# Fitting an antibody to a response regulator

A protein surface that mixes greasy side chains with charged and polar ones poses a double problem: a binder must cover the former while repaying the latter for any water it displaces. Here the surface belongs to a response regulator transcription factor from Chloroflexota, and the binder is an antibody Fv. All structures and binding effects are computed estimates that only experiments could confirm.

The target sequence: MARAEAVLRRVKGKVQQVLTRGAITLNETTGAVTVDDEPVALSQAQMALLATFMRHPNQVLTREQLISLTFSNDFEGFDRAIDSQIARLRKQINRDGREPIQTVYGAGYRFVSEDA

The starting design: VH: EVQLQESGPSLVKPSQTLSLTCSVTGDSVTRVIRSWIRKFPGNKLEYMGYIFGEILTFYHPSLKSRISITRDTSKNQYYLQLNSVTTEDTATYYCARFLFAYWGQGTSVTVSS VL: DIVLTQSPATLSVTPGDSVSLSCRASQSIDNELHWYQQKSHESPRLLIKYASILNSGIPSRFSGSGSGTDFTLSINSVETEDFGMYFCQQDEDQPSTFGGGTKLEIK

Computed backbone of the complex, before any changes:
Amino acid sequence: MARAEAVLRRVKGKVQQVLTRGAITLNETTGAVTVDDEPVALSQAQMALLATFMRHPNQVLTREQLISLTFSNDFEGFDRAIDSQIARLRKQINRDGREPIQTVYGAGYRFVSEDA
Amino acid sequence: EVQLQESGPSLVKPSQTLSLTCSVTGDSVTRVIRSWIRKFPGNKLEYMGYIFGEILTFYHPSLKSRISITRDTSKNQYYLQLNSVTTEDTATYYCARFLFAYWGQGTSVTVSS
Amino acid sequence: DIVLTQSPATLSVTPGDSVSLSCRASQSIDNELHWYQQKSHESPRLLIKYASILNSGIPSRFSGSGSGTDFTLSINSVETEDFGMYFCQQDEDQPSTFGGGTKLEIK
């Protein structure tokens, strides 16, 4: 029943949804991202990846699942870029002692939400 | 097989709202980033904004007070709404899928009295 | 906003010539640079993605190079169908932006 909070915001026009996982806040209506309340600039690919991870907390997502949930079937060209995009995203959201996106060797990636 | 097609008015009066539709076939509108881009007279391109997933949106800062991008999954369409238009909004409007390998044909919109 | 500056604004050539088109970014964009062709009355066509990767179906006479701030689109032996506008586009930072374009025209 997580939809009750989204319905409450509809009274002011557009549905506004704010996702918070540990120190990371994503406002899906404005595209604003903060880490420890400090604004973070992301590319549109990084934004889409972050949103995908935050909507699948604590789930191991394979590279194929990340592409399917986030990007198009331009797989061959983008496939070489997916690990690079995750590395760039990590640079923007990692803080001392906190690495929300974890590599699961041999399987893929996991966004750990209760690590904060 | 993936196709995008813009539709909407070709003429809009100043101060009115421009409303455009992108009809998508061969792909689900809920997948990937769905964008609106416009080309002004003089061949200048502007990335207006996008929608991804349910409600994730991003708008160009210069447009954020008057732009809205929405979708309808049952019709496999997404929409541009631009409020309070002026003659400076005269442009060809494109819908596109990220990466921008799939573009609609474009629709020419003139804003004039 | 990241500004992309394309030069030259117009390039007049004879079919068979080889040409290079420049795109310069106001700050580093790593390899997040894409090239498009747009002919009269057509939609943009993606040529090169991530600075150097040829898009599927694009002739091999097109190539891209560069990283950081300086990027080049090269066309070996221009053909008559290559005349039109060429745009670069960055997706390193939001909002994504386009260059002002280079017009490739017949001499």
């Amino acid at each position: 029943m997580a939809r009750a909070e989204a319905v409450l915001r509809r009274v002011k026009g557009k549905v506004q949804q704010v996702l918070t996982r540990g120190a990371i806040t994503l406002n899906e209506t404005t595209g604003a991202v903060t880490v420890d309340d400090e604004p973070v600039a992301l590319s549109q690919a990084q934004m889409a990846l972050l949103a995908t991870f935050m909507r699948h907390p604590n789930q191991v997502l394979t590279r194929e699942q990340l592409i399917s949930l986030t990007f198009s079937n331009d797989f061959e060209g983008f496939d070489r870029a997916i690990d690079s995009q995750i590395a760039r995203l990590r640079k923007q959201i990692n803080r001392d002692g906190r690495e929300p996106i974890q590599t699961v060797y041999g399987a893929g990636y996991r966004f750990v939400s209760e690590d904060a | 097989e993936v196709q995008l097609q813009e539709s909407g008015p070709s003429l809009v009066k100043p101060s009115q709202t421009l409303s455009l539709t992108c009809s998508v076939t061969g792909d689900s509108v809920t997948r990937v980033i769905r964008s609106w881009i416009r080309k002004f007279p003089g061949n200048k391109l502007e990335y207006m904004g996008y929608i991804f997933g349910e409600i994730l949106t991003f708008y160009h800062p210069s447009l954020k007070s008057r732009i809205s991008i929405t979708r309808d999954t049952s019709k496999n369409q997404y929409y541009l709404q631009l409020n309070s238009v002026t003659t400076e909004d005269t442009a060809t409007y494109y819908c596109a899928r990220f990466l921008f390998a799939y573009w609609g044909q474009g629709t020419s919109v003139t804003v004039s009295s | 906003d990241i500004v992309l500056t394309q030069s030259p604004a117009t390039l007049s050539v004879t079919p068979g010539d080889s040409v290079s088109l420049s795109c310069r970014a106001s700050q580093s964009i790593d390899n997040e640079l894409h090239w498009y062709q747009q002919k009269s009355h057509e939609s943009p066509r993606l040529l090169i993605k991530y600075a150097s990767i040829l898009n599927s179906g694009i002739p091999s006479r097109f190539s891209g190079s560069g990283s950081g701030t300086d990027f080049t689109l090269s066309i070996n032996s221009v053909e008559t169908e290559d005349f039109g506008m060429y745009f670069c586009q960055q997706d390193e930072d939001q909002p994504s932006t386009f260059g002002g374009g280079t017009k490739l025209e017949i001499k």

HC and LC mark the binder's heavy and light chains; residues with neither label belong to the target. Numbering runs sequentially along each chain and follows no antibody scheme. Each trial modifies the best design so far.

## Around the Gln44 helix

HC Phe52 rests against target Ala48 and Thr70, and HC Phe98 against Gln44, Ala45 and Phe71. Do aspartate in place of HC Phe52 and tryptophan in place of HC Phe98 push affinity up or down?

Far down, by prediction. No reliable pose emerges to explain why, but putting a charge on a largely nonpolar patch is a plausible cost.

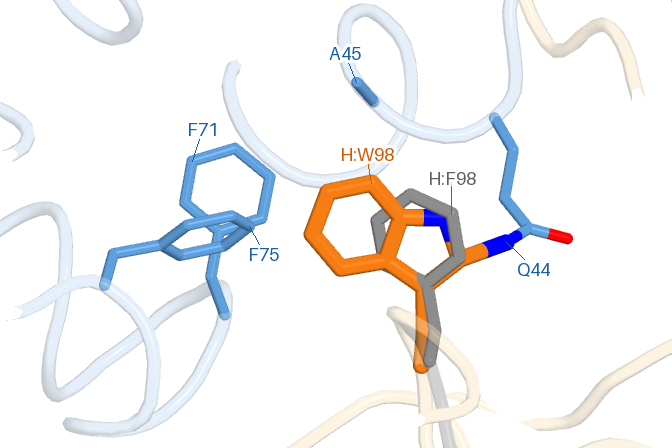
Tryptophan (orange) in place of HC Phe98 (gray), with target Gln44, Ala45, Phe71 and Phe75 in blue. These views use one predicted model apiece and draw its polar contacts as dashes; the text goes by what most predictions agree on, which may be fewer bonds.

HC Val32 contacts Phe71 and Ser72, while HC Leu56 lies against Glu28 and Met47. Would glycine in place of HC Val32 and arginine in place of HC Leu56 disrupt binding?

Yes, predicted binding weakens. Arginine keeps both partners, but glycine only grazes Thr70 and Phe71, and HC Ile55 and LC Gln94 lose packing. A looser fit may be responsible.

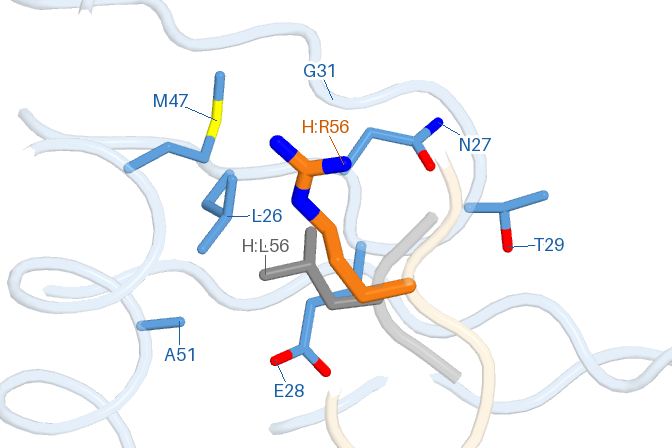
Arginine in place of HC Leu56, near target Glu28 and Met47.

HC Tyr50 and LC Asp91 both press against Gln44, and the aspartate also hydrogen-bonds to it. Do phenylalanine in place of HC Tyr50 and tyrosine in place of LC Asp91 improve recognition?

No, modelled recognition worsens. Phenylalanine preserves its contact, whereas the new tyrosine hardly engages Gln44. The lost hydrogen bond is the likelier cause, since a carboxylate is a good acceptor for a glutamine amide.

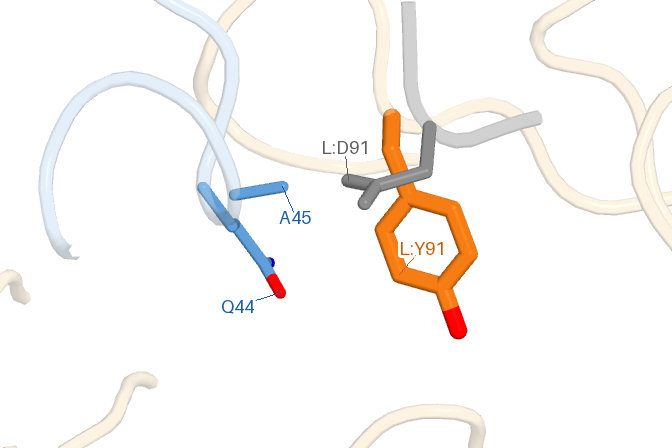
Tyrosine in place of LC Asp91, beside target Gln44 and Ala45.

HC Arg31 brushes Ser68 and Phe71; LC Gln94 hydrogen-bonds to the Leu42 backbone and lies along Ser43 and Gln44. Do aspartate in place of HC Arg31 and histidine in place of LC Gln94 affect binding at all?

Yes, they are predicted to weaken it. Histidine keeps the backbone bond but leaves Ser43, and packing on Met47 and Arg88 is lost elsewhere. These losses may outweigh new contacts with Ala81 and the Gln44 backbone.

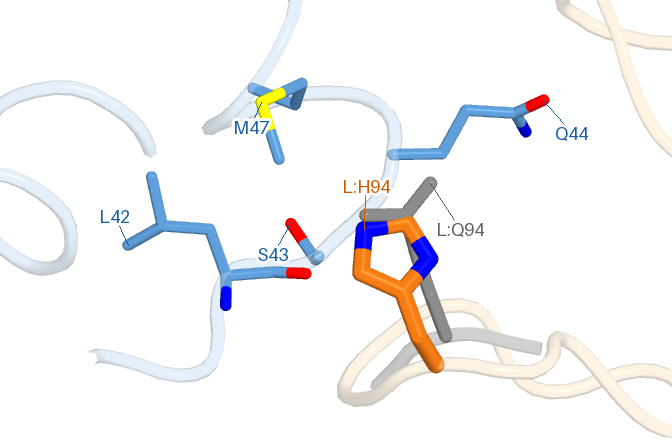
Histidine in place of LC Gln94, with target Leu42, Ser43 and Gln44.

The next trial puts asparagine in place of HC Phe52, which covers Ala48 and Thr70, and histidine in place of HC Leu56, which meets Glu28 and Met47. Which way would you expect affinity to move?

Sharply down, in the prediction. The complex cannot be placed with confidence, so it is only an inference that this patch needs the nonpolar cover both substitutions reduce.

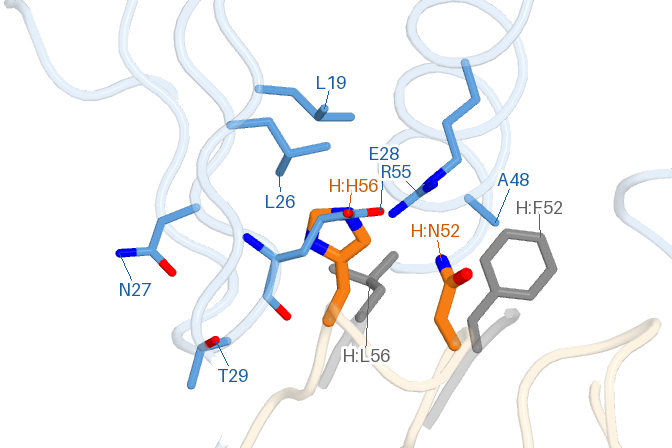
Histidine in place of HC Leu56 and asparagine in place of HC Phe52, overlaid on the earlier pose near target Glu28 and Ala48.

## Arg88 and the surrounding loops

LC Ile53 has no steady partner, and LC Glu92 forms a salt bridge with Arg88. Would glutamate in place of LC Ile53 and tyrosine in place of LC Glu92 disrupt binding?

No, predicted binding improves, and both are carried forward. The glutamate finds no steady partner, and tyrosine only skims Leu42, Ser43 and Gln92. LC Asp91 gains a bond to the Gln44 backbone and LC Asp93 meets Ala41, while LC Gln94 loses contacts. The loop may settle differently, but the contacts give no clear explanation.

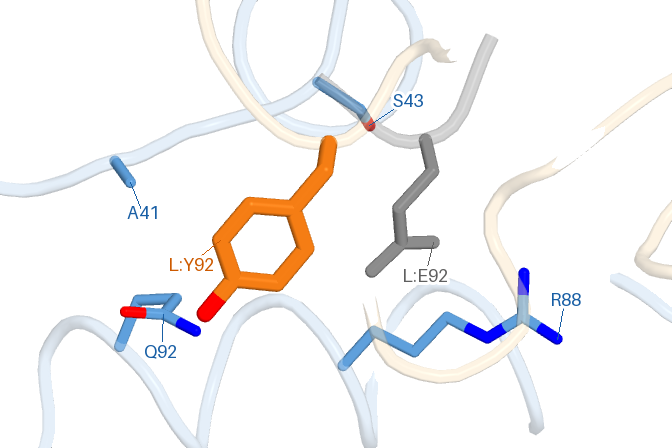
Tyrosine in place of LC Glu92, with target Ala41, Ser43, Arg88 and Gln92.

HC Leu56 touches Glu28 and Met47, HC Leu99 lacks a steady contact, and LC Lys49 just reaches Glu76. Does recognition improve with isoleucine in place of HC Leu56, tyrosine in place of HC Leu99 and arginine in place of LC Lys49?

No, it is predicted to be far worse. Tyrosine finds Phe75 and arginine stays marginal, while isoleucine loses Met47. Branching nearer the backbone may spoil that fit, though the three effects cannot be separated.

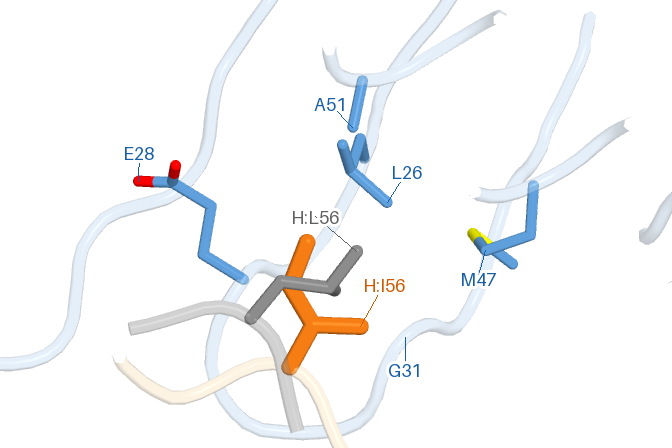
Isoleucine in place of HC Leu56, near target Glu28 and Met47.

HC Arg31 now hydrogen-bonds to Ser68, and HC Phe58 grazes Thr30. Do aspartate in place of HC Arg31 and leucine in place of HC Phe58 do anything to binding?

Not really: the prediction is about level, and neither is kept. Aspartate meets Leu69 and makes backbone bonds with Phe71 and Ser72, while leucine remains peripheral. HC Thr57 loses its backbone bond to Gly31, perhaps offsetting the gains.

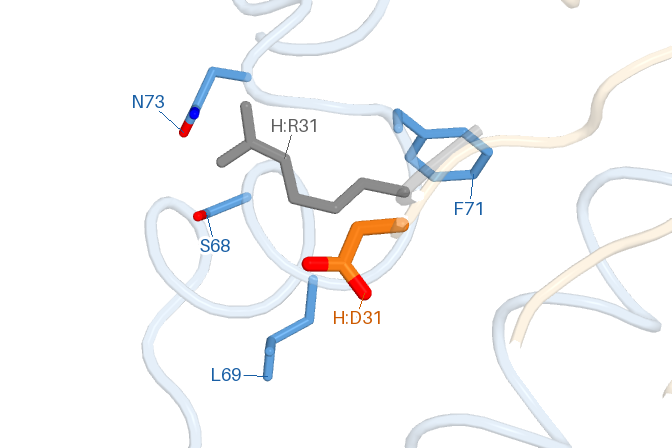
Aspartate in place of HC Arg31, beside target Ser68, Leu69 and Phe71.

HC Ile55 leans on Gln17 and Glu28, and LC Asp93 on Ala41. In your view, do threonine in place of HC Ile55 and threonine in place of LC Asp93 raise or lower affinity?

They raise predicted affinity, and both join the best design so far. HC Thr55 keeps Gln17 and hydrogen-bonds to Glu28, suggesting that a hydroxyl suits these polar neighbors. LC Thr93 makes only light contact, but LC Tyr92 now packs against Arg88, so either substitution could contribute.

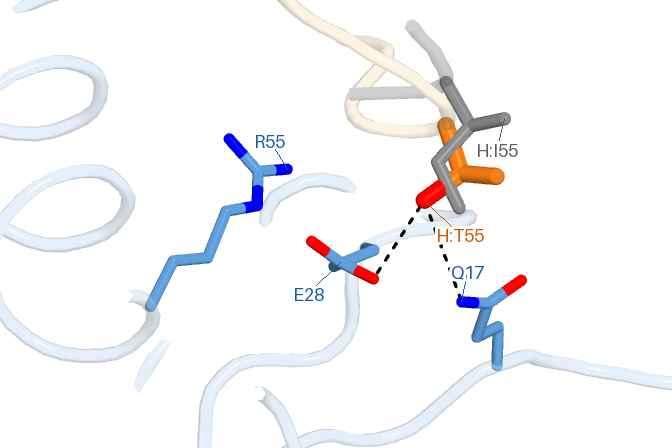
Threonine in place of HC Ile55, with target Gln17, Glu28 and Arg55.

HC Val32 sits on Phe71 and Ser72; LC Gln94 bonds to the Leu42 backbone and contacts Ser43 and Gln44. Would phenylalanine in place of HC Val32 and histidine in place of LC Gln94 disrupt binding?

No, modelled binding looks undisturbed, though neither is adopted. The rings add contacts with Thr70 and Met47 respectively, but the light chain loses contacts with Glu76, Ala81 and Arg88, possibly an even trade.

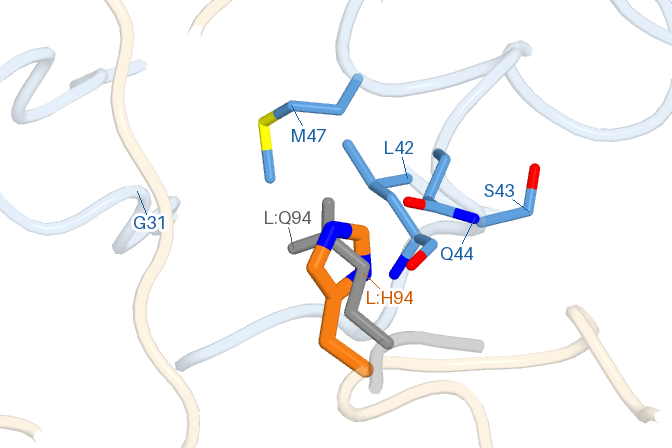
Histidine in place of LC Gln94, near target Leu42, Gln44 and Met47.

HC Leu56 spans Glu28 and Met47, LC Ser56 brushes Glu76, and LC Tyr92 holds Arg88 through packing and a backbone hydrogen bond. Do isoleucine in place of HC Leu56, aspartate in place of LC Ser56 and histidine in place of LC Tyr92 confer better recognition?

No, computed recognition worsens greatly. Isoleucine again misses Met47, aspartate brings negative charge up against Glu76, and histidine scarcely reaches Arg88. Each could share the blame.

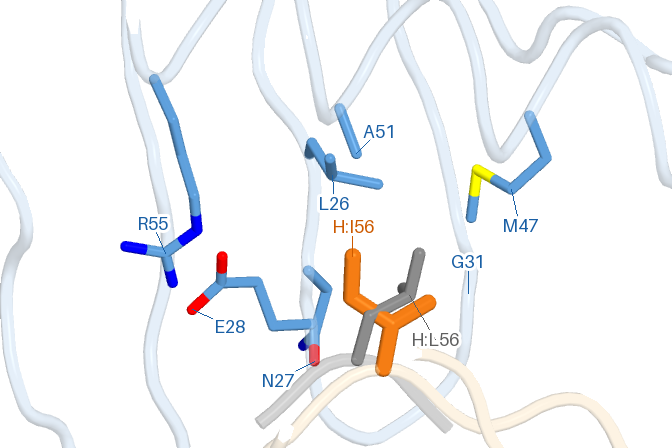
Isoleucine in place of HC Leu56, among target Leu26, Glu28, Met47 and Ala51.

LC Asp30 pairs with Arg88, LC Asp91 bonds to the backbone of Gln44 and Ala45, and LC Gln94 to that of Leu42. Does binding change with glutamine in place of LC Asp30, tyrosine in place of LC Asp91 and threonine in place of LC Gln94?

Yes, it is expected to be far weaker. There is no dependable pose to inspect, but removing two engaged carboxylates probably undermines the light chain's polar contacts.

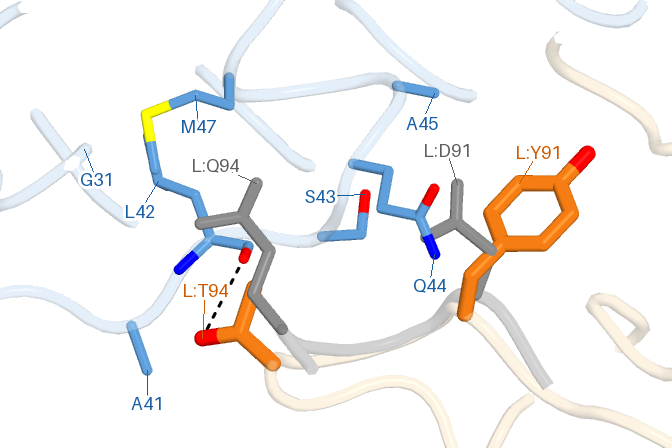
Threonine in place of LC Gln94 and tyrosine in place of LC Asp91, with target Leu42, Gln44 and Ala45.

## From Ser68 to Ala81

HC Arg31 lies loosely along Ser68 to Phe71 and Asn73, while LC Tyr50 covers Phe78 and Ala81. Would you guess that threonine in place of HC Arg31 and aspartate in place of LC Tyr50 send affinity up or down?

Neither direction, the prediction suggests, so the best design so far stands. Threonine is similarly loose. Aspartate forms a salt bridge with Arg88, which may compensate for the lost aromatic packing.

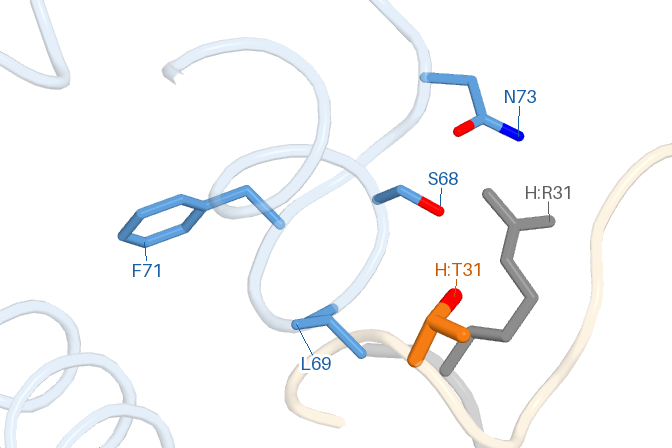
Threonine in place of HC Arg31, beside target Ser68, Leu69, Phe71 and Asn73.

HC Phe52 now covers Ala48, Ala51 and Thr70, and HC Phe98 meets Gln44, Ala45 and Phe71. Would leucine in place of HC Phe52 and tryptophan in place of HC Phe98 impair binding?

Yes, predicted binding suffers. Tryptophan adds Phe75 and Phe78, but leucine retains only Ala48. A broad ring may be needed to cover the small alanines, although tryptophan's bulk could also carry a cost.

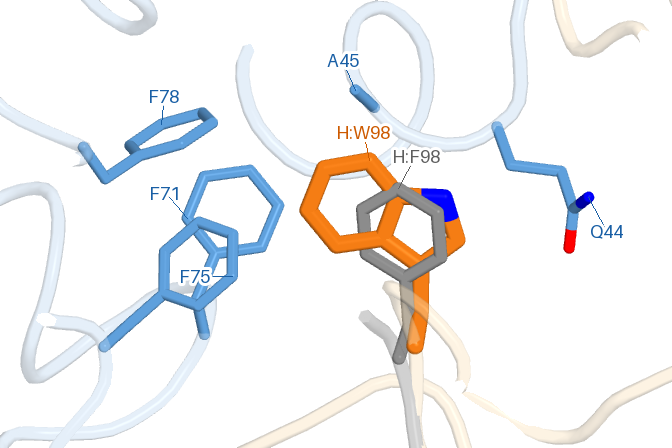
Tryptophan in place of HC Phe98, with target Gln44, Phe71, Phe75 and Phe78.

HC Glu54 has no lasting contact, and HC Leu99 now rests on Phe78. Do valine in place of HC Glu54 and lysine in place of HC Leu99 improve recognition?

No, it declines in the model. Valine stays unengaged, lysine meets Phe75 instead of Phe78, and several light-chain contacts lapse. A charge may be poorly suited to these aromatic surroundings.

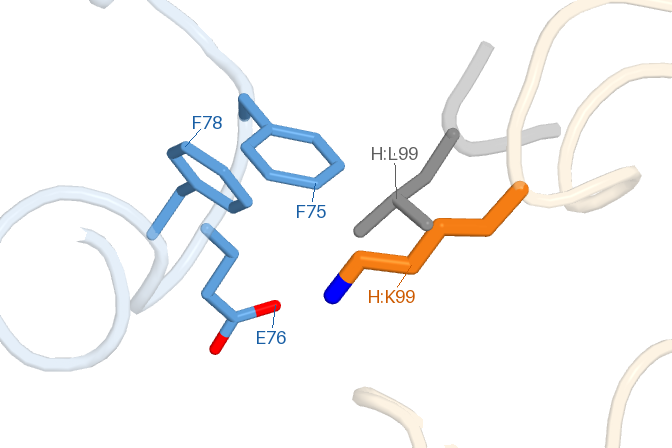
Lysine in place of HC Leu99, near target Phe75, Glu76 and Phe78.

HC Val32 contacts Phe71 and Ser72, HC Leu99 contacts Phe78, and HC Ala101 has no steady partner. Do asparagine in place of HC Val32, glycine in place of HC Leu99 and valine in place of HC Ala101 make any difference?

Yes, they strengthen predicted binding, and all three are kept. Asparagine retains Phe71 and hydrogen-bonds to Ser72, glycine pairs backbone to backbone with Phe78, and valine meets Glu76. HC Phe100 and HC Tyr102 also engage Phe78 and Glu76 respectively. Glycine may let the whole loop approach more closely, though no substitution is tested alone.

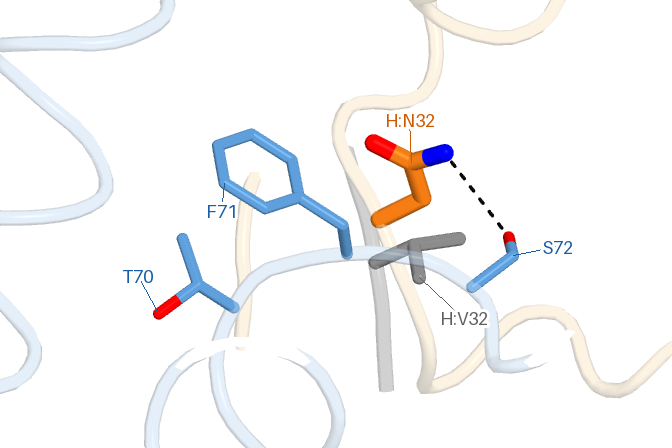
Asparagine in place of HC Val32, beside target Thr70, Phe71 and Ser72.

## The Glu28 loop

HC Thr55 touches Gln17 and hydrogen-bonds to Glu28 and Arg55, while HC Leu56 lies on Glu28 and Met47. Which way do aspartate in place of HC Thr55 and valine in place of HC Leu56 push affinity?

Down, by prediction. Aspartate loses both hydrogen bonds, plausibly repelled by Glu28, and the shorter valine misses Met47. Farther away, HC Gly99 and HC Phe100 release Phe78.

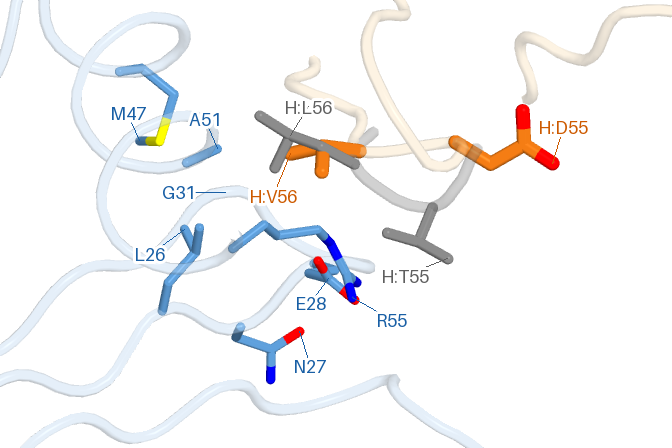
Valine in place of HC Leu56 and aspartate in place of HC Thr55, with target Glu28, Met47 and Arg55.

## The whole interface

The best design overall carries HC Asn32, HC Thr55, HC Gly99, HC Val101, LC Glu53, LC Tyr92 and LC Thr93, and is predicted to bind far better than the start.

Its sequence: VH: EVQLQESGPSLVKPSQTLSLTCSVTGDSVTRNIRSWIRKFPGNKLEYMGYIFGETLTFYHPSLKSRISITRDTSKNQYYLQLNSVTTEDTATYYCARFGFVYWGQGTSVTVSS VL: DIVLTQSPATLSVTPGDSVSLSCRASQSIDNELHWYQQKSHESPRLLIKYASELNSGIPSRFSGSGSGTDFTLSINSVETEDFGMYFCQQDYTQPSTFGGGTKLEIK

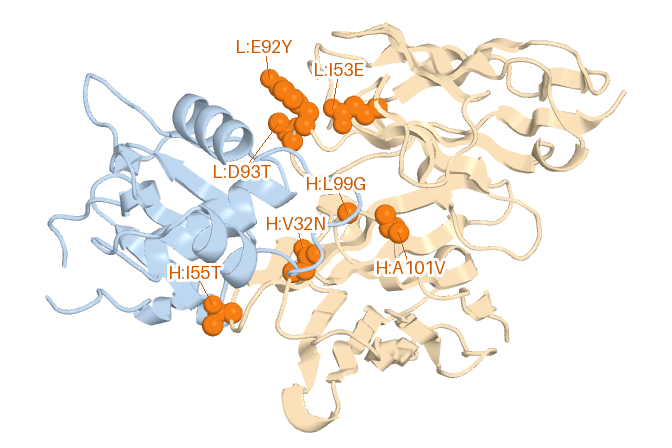
The final complex, with the target pale blue, the binder pale orange and the substituted side chains as orange spheres.

Because substitutions always come in groups, preferences at single positions remain inferences. On the Gln44 helix, the predictions favor nonpolar cover of a particular shape: HC Phe52 over Ala48 and Ala51, HC Phe98 against Ala45 and nearby Phe71, and HC Leu56 reaching Met47. Gln44 itself takes hydrogen bonds from LC Asp91 and HC Tyr47.

Around that center, they favor small, neutral hydrogen-bonding side chains, with HC Thr55 at Glu28 and Arg55 and HC Asn32 at Ser72. They also favor backbone pairing, from HC Thr57 to Glu28 and Gly31, LC Gln94 to Leu42, and a compact HC Gly99 to Phe78. Acidic LC Asp30 and LC Glu32 complement Arg88, while HC position 31 appears comparatively tolerant.

The predictions disfavor designs that remove the ring at HC 52, replace leucine at HC 56 even with its isomer, or put tyrosine at LC 91 or tyrosine or lysine at HC 99. They also argue against placing a new acid beside the target's Glu28 or Glu76.